Researcher: What is the starting design, and how does it sit on its target, bacterial 5-hydroxyisourate hydrolase?

The target sequence: MSLSTHVLDSARGRPAAGVPVRLESRKQDGWVPVAEATTDDDGRVREFVTDGPPEGVHRLVFDTETYFAGTRAFYPEVVVTFQITDAAEHHHVPLLLSPFAYSTYRGS

The starting nanobody: QLQLVESGGGLVQAGGSMRLSCAASGSSDVIYPGWHRQAPGKQRELVAAILGSQLLYDDSVKGRFTISRDNTKNTVYLQMNSLKVEDTAVYYCARVIPSDDPRFYWGQGTQVTVSS

Co-folded model of the target and the binder:
């Protein structure tokens, strides 16, 4: 199916627009780039690849340094690694982001 | 439907203390309870939040304000000590509920006015 994310800016209490995000897949010797996107005005990437990534281990790399440019922040990037065991399901990986903390969970 | 009710605001002299409360009714699953404030002519900004097991504070209030919660009452508190005139603002309780489409839910706001 598909893979999406939604970034909320917990410090401002609103969606985090303009966050660059990379999707990478784990292969034998490391990580292979799969897709790049930027969160829209609602803080979302609705679909990284057509029909989603296959079963396996993947990661989303959020370029939080670009997002927080000009603001004191601790995380230059946030990397969320996850496993897809059923590629027929939709997978949603939200990020709740602030300059010095973050949280993520699997959406449904 | 989640409803957030703030209480405890009002007028206080500089140097004084005040405690805000935010009771939640409806949905009980709450990940990020927090307080934000909006001063006249400014954008709403974070004051304090609970993020998992961590407590987050804006630098301007660190050491003076304390966020806490009482899960038995589904209530979040903001204890404000050593208040300054620049703390004058409308204070909003906030929550995020985990879902496919997470978003901030806000209370109606309570005015805090600090007089010199």
């Amino acid at each position: 199916m598909s893979l999406s994310t939604h970034v909320l800016d917990s410090a401002r209490g609103r969606p985090a627009a303009g966050v660059p995000v990379r999707l990478e897949s784990r292969k034998q010797d490391g990580w292979v780039p799969v897709a790049e996107a930027t969160t829209d005005d609602d803080g979302r990437v609705r679909e990284f690849v057509t029909d989603g990534p296959p079963e396996g281990v993947h990661r989303l790399v959020f370029d939080t340094e670009t997002y927080f440019a000009g603001t004191r922040a601790f995380y230059p990037e946030v990397v969320v690694t996850f496993q897809i065991t059923d590629a027929a399901e939709h997978h949603h990986v939200p990020l709740l982001l602030s300059p010095f903390a973050y949280s993520t969970y699997r959406g449904s | 439907q989640l409803q957030l009710v703030e209480s405890g605001g009002g007028l206080v002299q500089a140097g004084g203390s005040m405690r805000l409360s935010c009771a939640a009714s409806g949905s009980s699953d709450v990940i990020y309870p927090g307080w934000h404030r909006q001063a006249p002519g400014k954008q709403r900004e974070l004051v304090a939040a609970i993020l998992g097991s961590q407590l987050l504070y804006d630098d301007s209030v660190k050491g003076r304000f304390t966020i806490s919660r009482d899960n038995t009452k589904n209530t979040v508190y903001l204890q404000m000590n050593s208040l300054k005139v620049e703390d004058t603002a409308v204070y909003y309780c906030a929550r995020v509920i985990p879902s496919d489409d997470p978003r901030f839910y806000w209370g109606q706001g309570t005015q805090v006015t600090v007089s010199s």

Modeller: All structures and effects here come from comparing computer predictions, with nothing measured. Numbering is sequential along each chain, without an antibody scheme.

The binder's CDR3 makes much of the interface. Its F104 lies against target L8, D9, S10, G13 and R14, its P102 against target H6 and L8, and its P98 against target Y105. From CDR1, I31 touches target L96, while L51 in CDR2 covers target A101, Y102 and S103. The framework also takes part: L46 forms a backbone hydrogen bond with target A11, and D59 a salt bridge with target R72.

Researcher: Taking that as the baseline, what does Y32F+L56I do?

Modeller: It is expected to reduce affinity. In the baseline, Y32 of CDR1 only grazes target L96, and L56 of CDR2 rests on target A101. One mutation removes a hydroxyl and the other moves a side-chain branch, but the variant cannot be placed reliably on the target, so contacts cannot explain the loss.

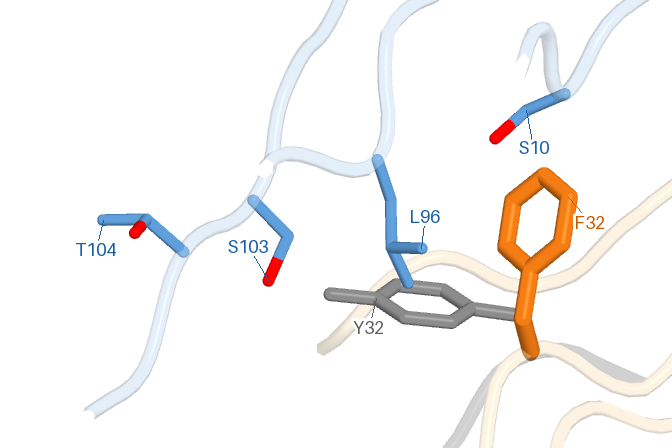
Binder Y32F is shown with the old side chain gray, the new one orange, and target S10, L96, S103 and T104 blue. The close-ups each come from a single predicted structure, whose polar contacts are dashed; a bond that most other predictions lack is treated as absent in the text.

Researcher: What about Y32A+F104L?

Modeller: This pair is also expected to reduce affinity. It removes two aromatic rings, including the one spread across the target's L8 to R14 stretch. Lost packing is a plausible cause, though the new arrangement is uncertain and neither mutation is isolated.

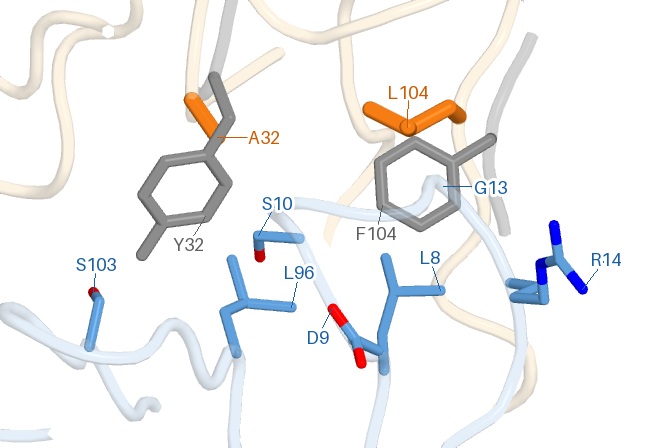
Binder Y32A+F104L is shown with target L8, D9, S10, G13, R14, L96 and S103.

Researcher: And V30Y+S99T?

Modeller: Predicted affinity stays about the same, so the baseline stands. Position 30 in CDR1 makes no consistent target contact as valine or tyrosine. Position 99 in CDR3 hydrogen-bonds to target Y105 through its backbone, which threonine does just as serine does.

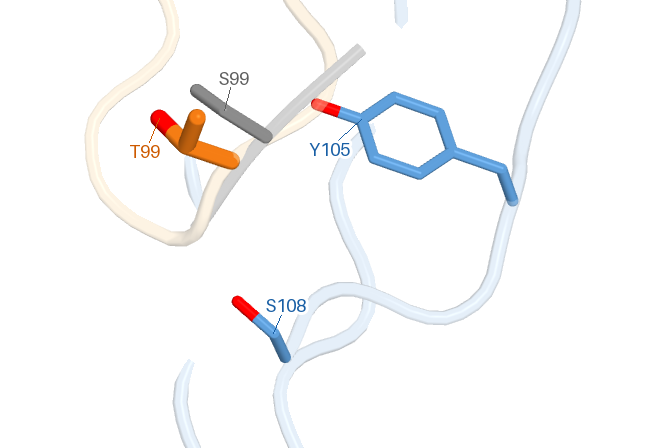
Binder S99T is shown with target Y105 and S108.

Researcher: How does P33E+L51M fare?

Modeller: It is expected to enhance affinity greatly, and becomes the baseline. Binder M51 keeps the contacts with target A101 and Y102 and exchanges target S103 for L96, so the longer, flexible side chain may fit this largely hydrophobic patch better. Position 33 in CDR1 has no stable contact before or after, but replacing proline could relax the backbone. The credit belongs to the pair.

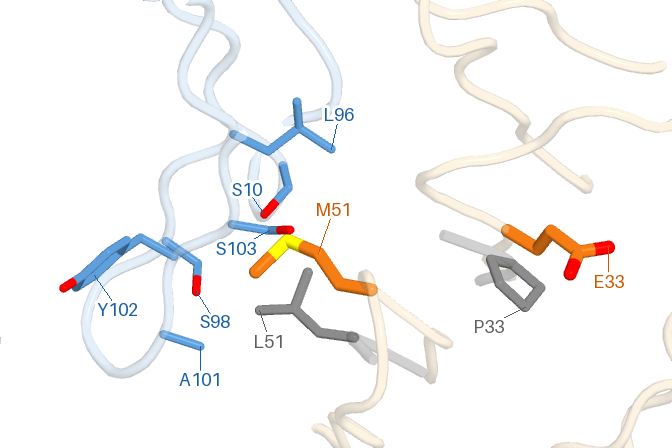
Binder P33E+L51M is shown with target S10, L96, S98, A101, Y102 and S103.

Researcher: From there, what happens with L56R+R103H?

Modeller: Affinity is expected to be sharply reduced. Binder L56 sits on target A101, whereas the arginine lies against target F100, trading a compact nonpolar contact for one made by a long, charged side chain. Position 103 in CDR3 only brushes target L8 either way. The visible change is at 56, but either mutation could contribute.

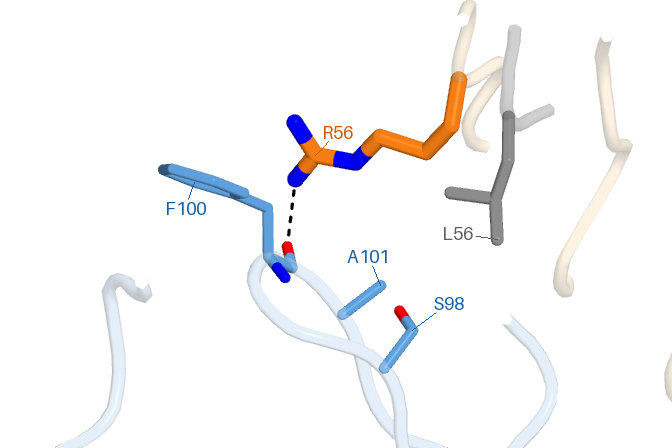
Binder L56R is shown with target S98, F100 and A101.

Researcher: What does P98W do in CDR3?

Modeller: It is expected to reduce affinity greatly. Both residues lie against target Y105, so the contact alone does not explain it. Proline may hold the loop in a useful shape, or tryptophan may be too bulky here.

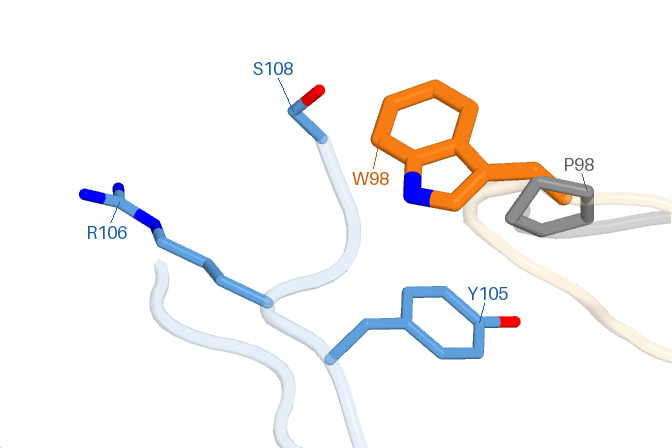
Binder P98W is shown with target Y105, R106 and S108.

Researcher: And D101L, further along that loop?

Modeller: Affinity is expected to be essentially unchanged, and the mutation is not kept. The aspartate's salt bridge to target R44 gives way to leucine packing on the same residue. Arginine has a nonpolar stem as well as a charged tip, so one interaction may compensate for the other.

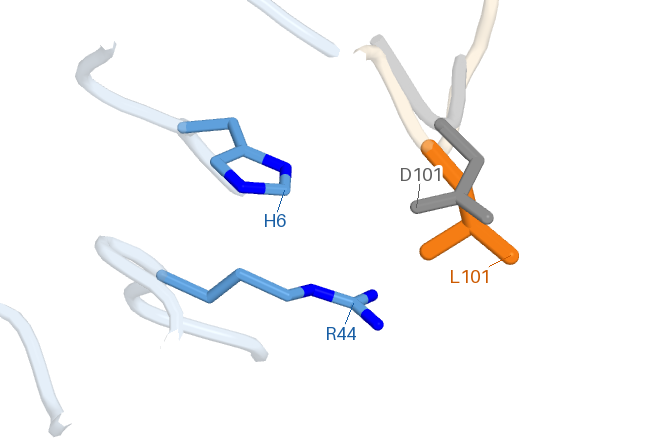
Binder D101L is shown with target H6 and R44.

Researcher: What about D100P next door?

Modeller: That is expected to reduce affinity. Binder D100 hydrogen-bonds through its backbone to target H92 and touches target S108. With proline, the H92 bond disappears and a backbone bond to S108 forms. The neighbours shift too: binder D101 gains a hydrogen bond to target H6, while binder P102 leaves H6 for target P94 and Y105. Proline's constrained backbone seems to reseat the loop less favorably, despite the new contacts.

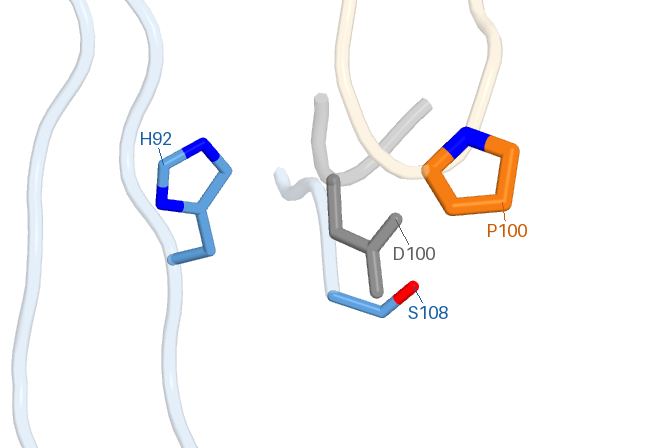
Binder D100P is shown with target H92 and S108.

Researcher: How does the Y32R+S99R trial turn out?

Modeller: The pair is expected to reduce affinity. In this baseline, binder Y32 hydrogen-bonds to the backbone of target S10 and packs against S10 and L96. Arginine retains only the S10 packing. Binder R99 keeps the backbone bond to target Y105. New hydrogen bonds, from binder D100 to target S108 and binder D101 to target H6 and H92, apparently do not make up the difference.

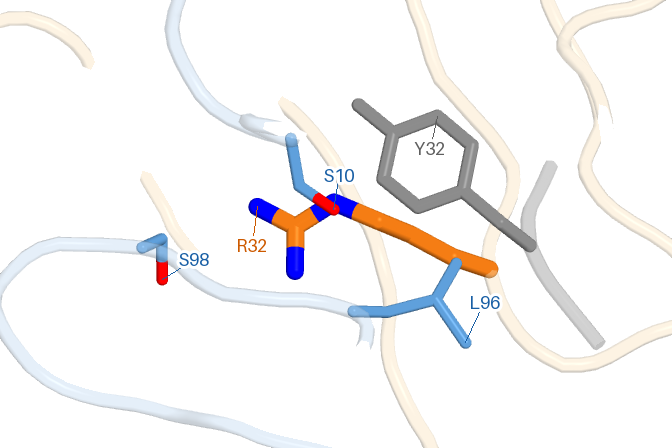
Binder Y32R is shown with target S10, L96 and S98.

Researcher: And Q54N in CDR2?

Modeller: No real change in affinity is expected, so glutamine stays. Both amides only skim target A101 and Y102, which may be why shortening the side chain matters little.

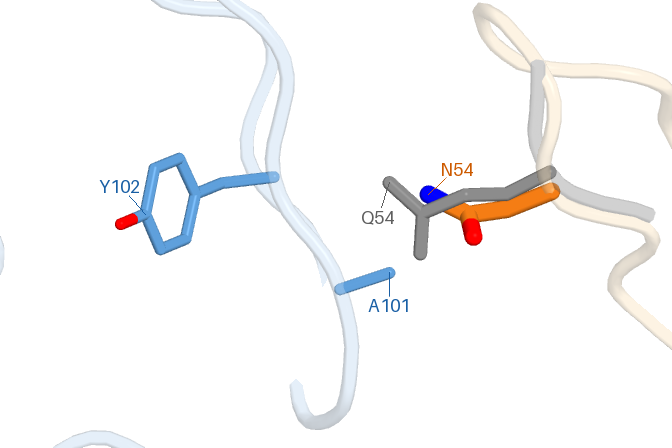
Binder Q54N is shown with target A101 and Y102.

Researcher: What comes of P102W?

Modeller: It is expected to reduce affinity. Tryptophan keeps this CDR3 position's backbone bond and packing with target H6, adds a bond to the H6 backbone, and reaches target L8, P94, L95, L96 and Y105. However, binder I31 loses its contact with target L96. The large ring may crowd its neighbour, or the loop may miss proline's rigidity. Touching more of the target does not ensure a better fit.

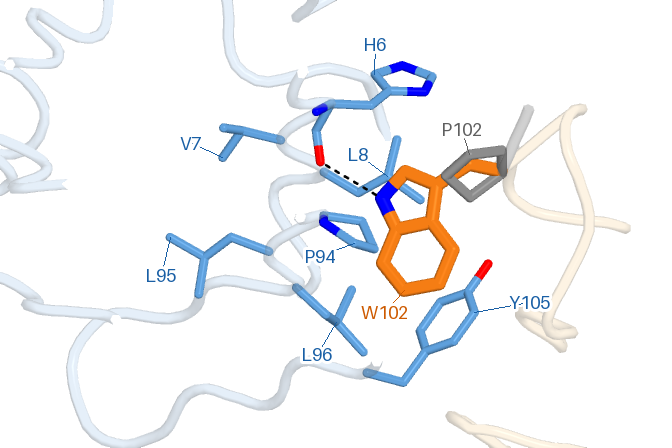
Binder P102W is shown with target H6, V7, L8, P94, L95, L96 and Y105.

Researcher: What does Y32R do alone?

Modeller: On its own it is expected to reduce affinity. Here arginine keeps the bond to the target S10 backbone and the contact with target L96, and a further hydrogen bond replaces the packing on S10. Binder H36 also gains a bond to the backbone of target A11. Even so, the site seems to prefer an aromatic ring to a flexible, charged chain.

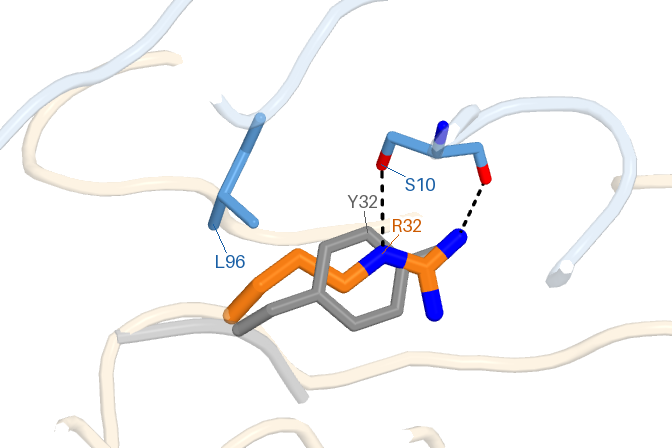
Binder Y32R is shown with target S10 and L96.

Researcher: And S99T+D100E?

Modeller: Together they are expected to enhance affinity, and both join the baseline. Binder T99 retains the backbone bond to target Y105, and E100 retains the backbone bond to target H92 and the contact with target S108. Elsewhere, binder I31 now touches target S103. These conservative changes may settle the binder differently. S99T made little difference alongside V30Y, which hints at D100E, but no variant isolates it.

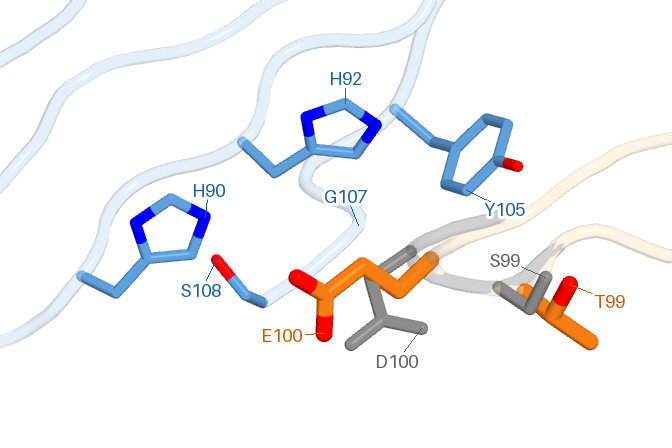
Binder S99T+D100E is shown with target H90, H92, Y105, G107 and S108.

Researcher: How does T99L+D101W compare with that?

Modeller: It is expected to reduce affinity. Binder L99 still makes the backbone bond to target Y105, while W101 gives up the salt bridge to lie against target H6, R44 and H92. Since leucine was tolerated at binder position 101, losing the charge is probably not the whole explanation. Tryptophan's bulk or the change at 99 could be responsible.

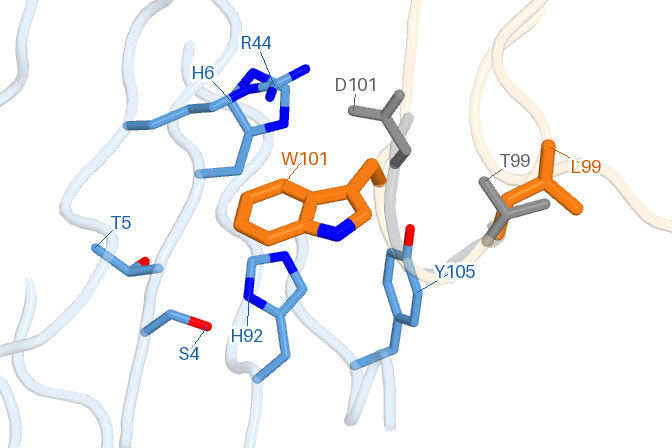
Binder T99L+D101W is shown with target S4, T5, H6, R44, H92 and Y105.

Researcher: What about E33P+M51L?

Modeller: This reversal is expected to reduce affinity greatly. Binder L51 returns to target S103 and loses target L96, while binder I31 loses its hold on S103. Position 33 still has no steady partner. That supports the pair's importance in a second background, without separating their roles.

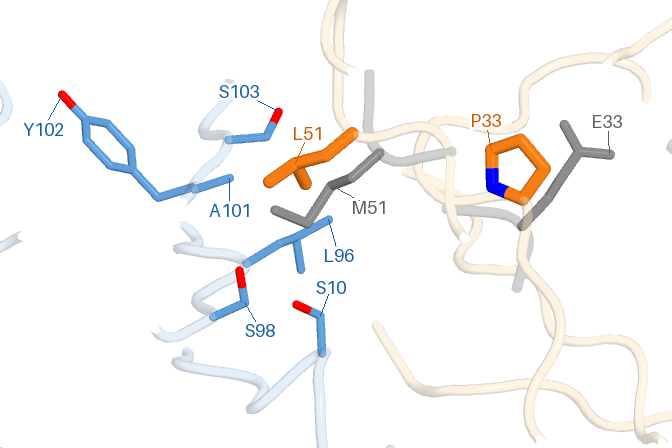
Binder E33P+M51L is shown with target S10, L96, S98, A101, Y102 and S103.

Researcher: And E100L?

Modeller: Reduced affinity is expected. Leucine preserves the backbone bond to target H92 and touches target G107 as well as S108. Yet binder I31 loses target S103, and binder V96 loses target L96. A polar side chain may suit the end of the target chain better, and the cost may partly arise elsewhere in the interface.

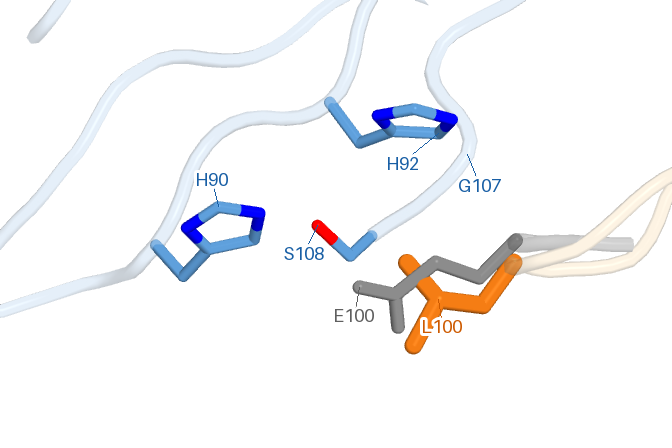
Binder E100L is shown with target H90, H92, G107 and S108.

Researcher: What is the result for T99F+R103L?

Modeller: It is expected to reduce affinity by a large margin. Binder F99 keeps the backbone bond to target Y105, and position 103 still only grazes target L8. Around them, binder E100 switches its backbone bond from target H92 to S108, and binder I31 loses target S103. Binder Q43 and D101 gain hydrogen bonds to target R14 and H6, respectively. Both trials that replace binder R103 fare much worse, so it may support the loop's shape, although each includes another mutation.

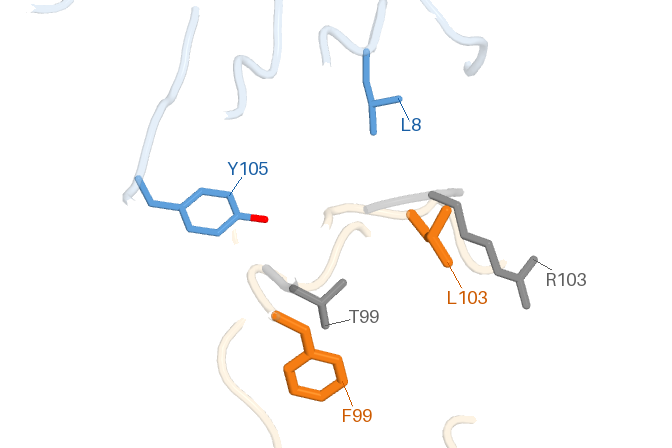
Binder T99F+R103L is shown with target L8 and Y105.

Researcher: What does Y32F do alone?

Modeller: It is expected to enhance affinity, and is carried forward. Phenylalanine loses the hydrogen bond to the target S10 backbone but still rests on target S10 and L96, and binder Q54 gains a bond to the backbone of target Y102. Taken with Y32R, this suggests that the ring matters more than hydrogen bonding. The earlier loss with Y32F+L56I may reflect L56I or the different baseline.

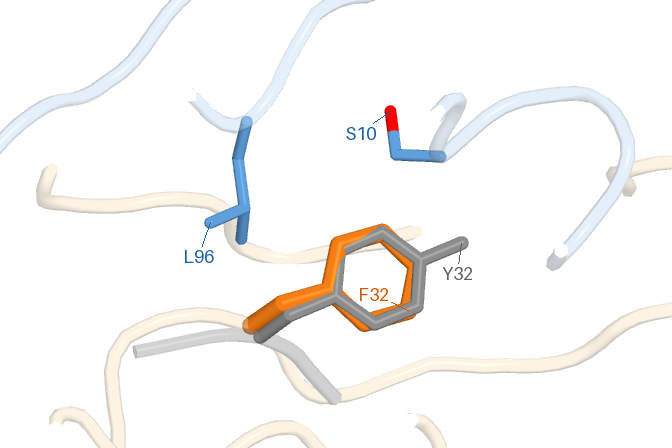
Binder Y32F is shown with target S10 and L96.

Researcher: Which design ranks best overall?

Modeller: The one carrying Y32F+P33E+L51M+S99T+D100E. These mutations are expected to enhance affinity greatly over the start, and the interface is predicted with confidence.

Its sequence: QLQLVESGGGLVQAGGSMRLSCAASGSSDVIFEGWHRQAPGKQRELVAAIMGSQLLYDDSVKGRFTISRDNTKNTVYLQMNSLKVEDTAVYYCARVIPTEDPRFYWGQGTQVTVSS

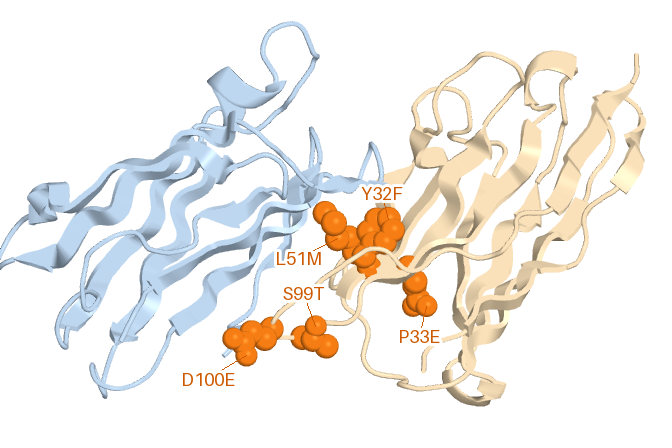
The final complex is shown with the target pale blue, the binder pale orange, and side chains that differ from the start as orange spheres.

Researcher: So what does this target want from a binder?

Modeller: The predictions favor nonpolar packing around target L96, supplied by binder I31, F32, M51 and V96. That means an aromatic ring at 32, and methionine at 51 together with glutamate at 33. They also favor keeping binder L56 on target A101, F104 across the target's L8 to R14 stretch, and binder R103, though the evidence for these comes only from paired mutations.

In CDR3, they favor prolines at 98 and 102, with a small polar residue at 99 and an acidic one at 100, best as threonine and glutamate, whose backbones bond to target Y105 and H92. Binder position 101 accepts aspartate or leucine against target R44. The predictions argue against arginine at 32, tryptophan at 98 or 102, and proline or leucine at 100, even where these add contacts.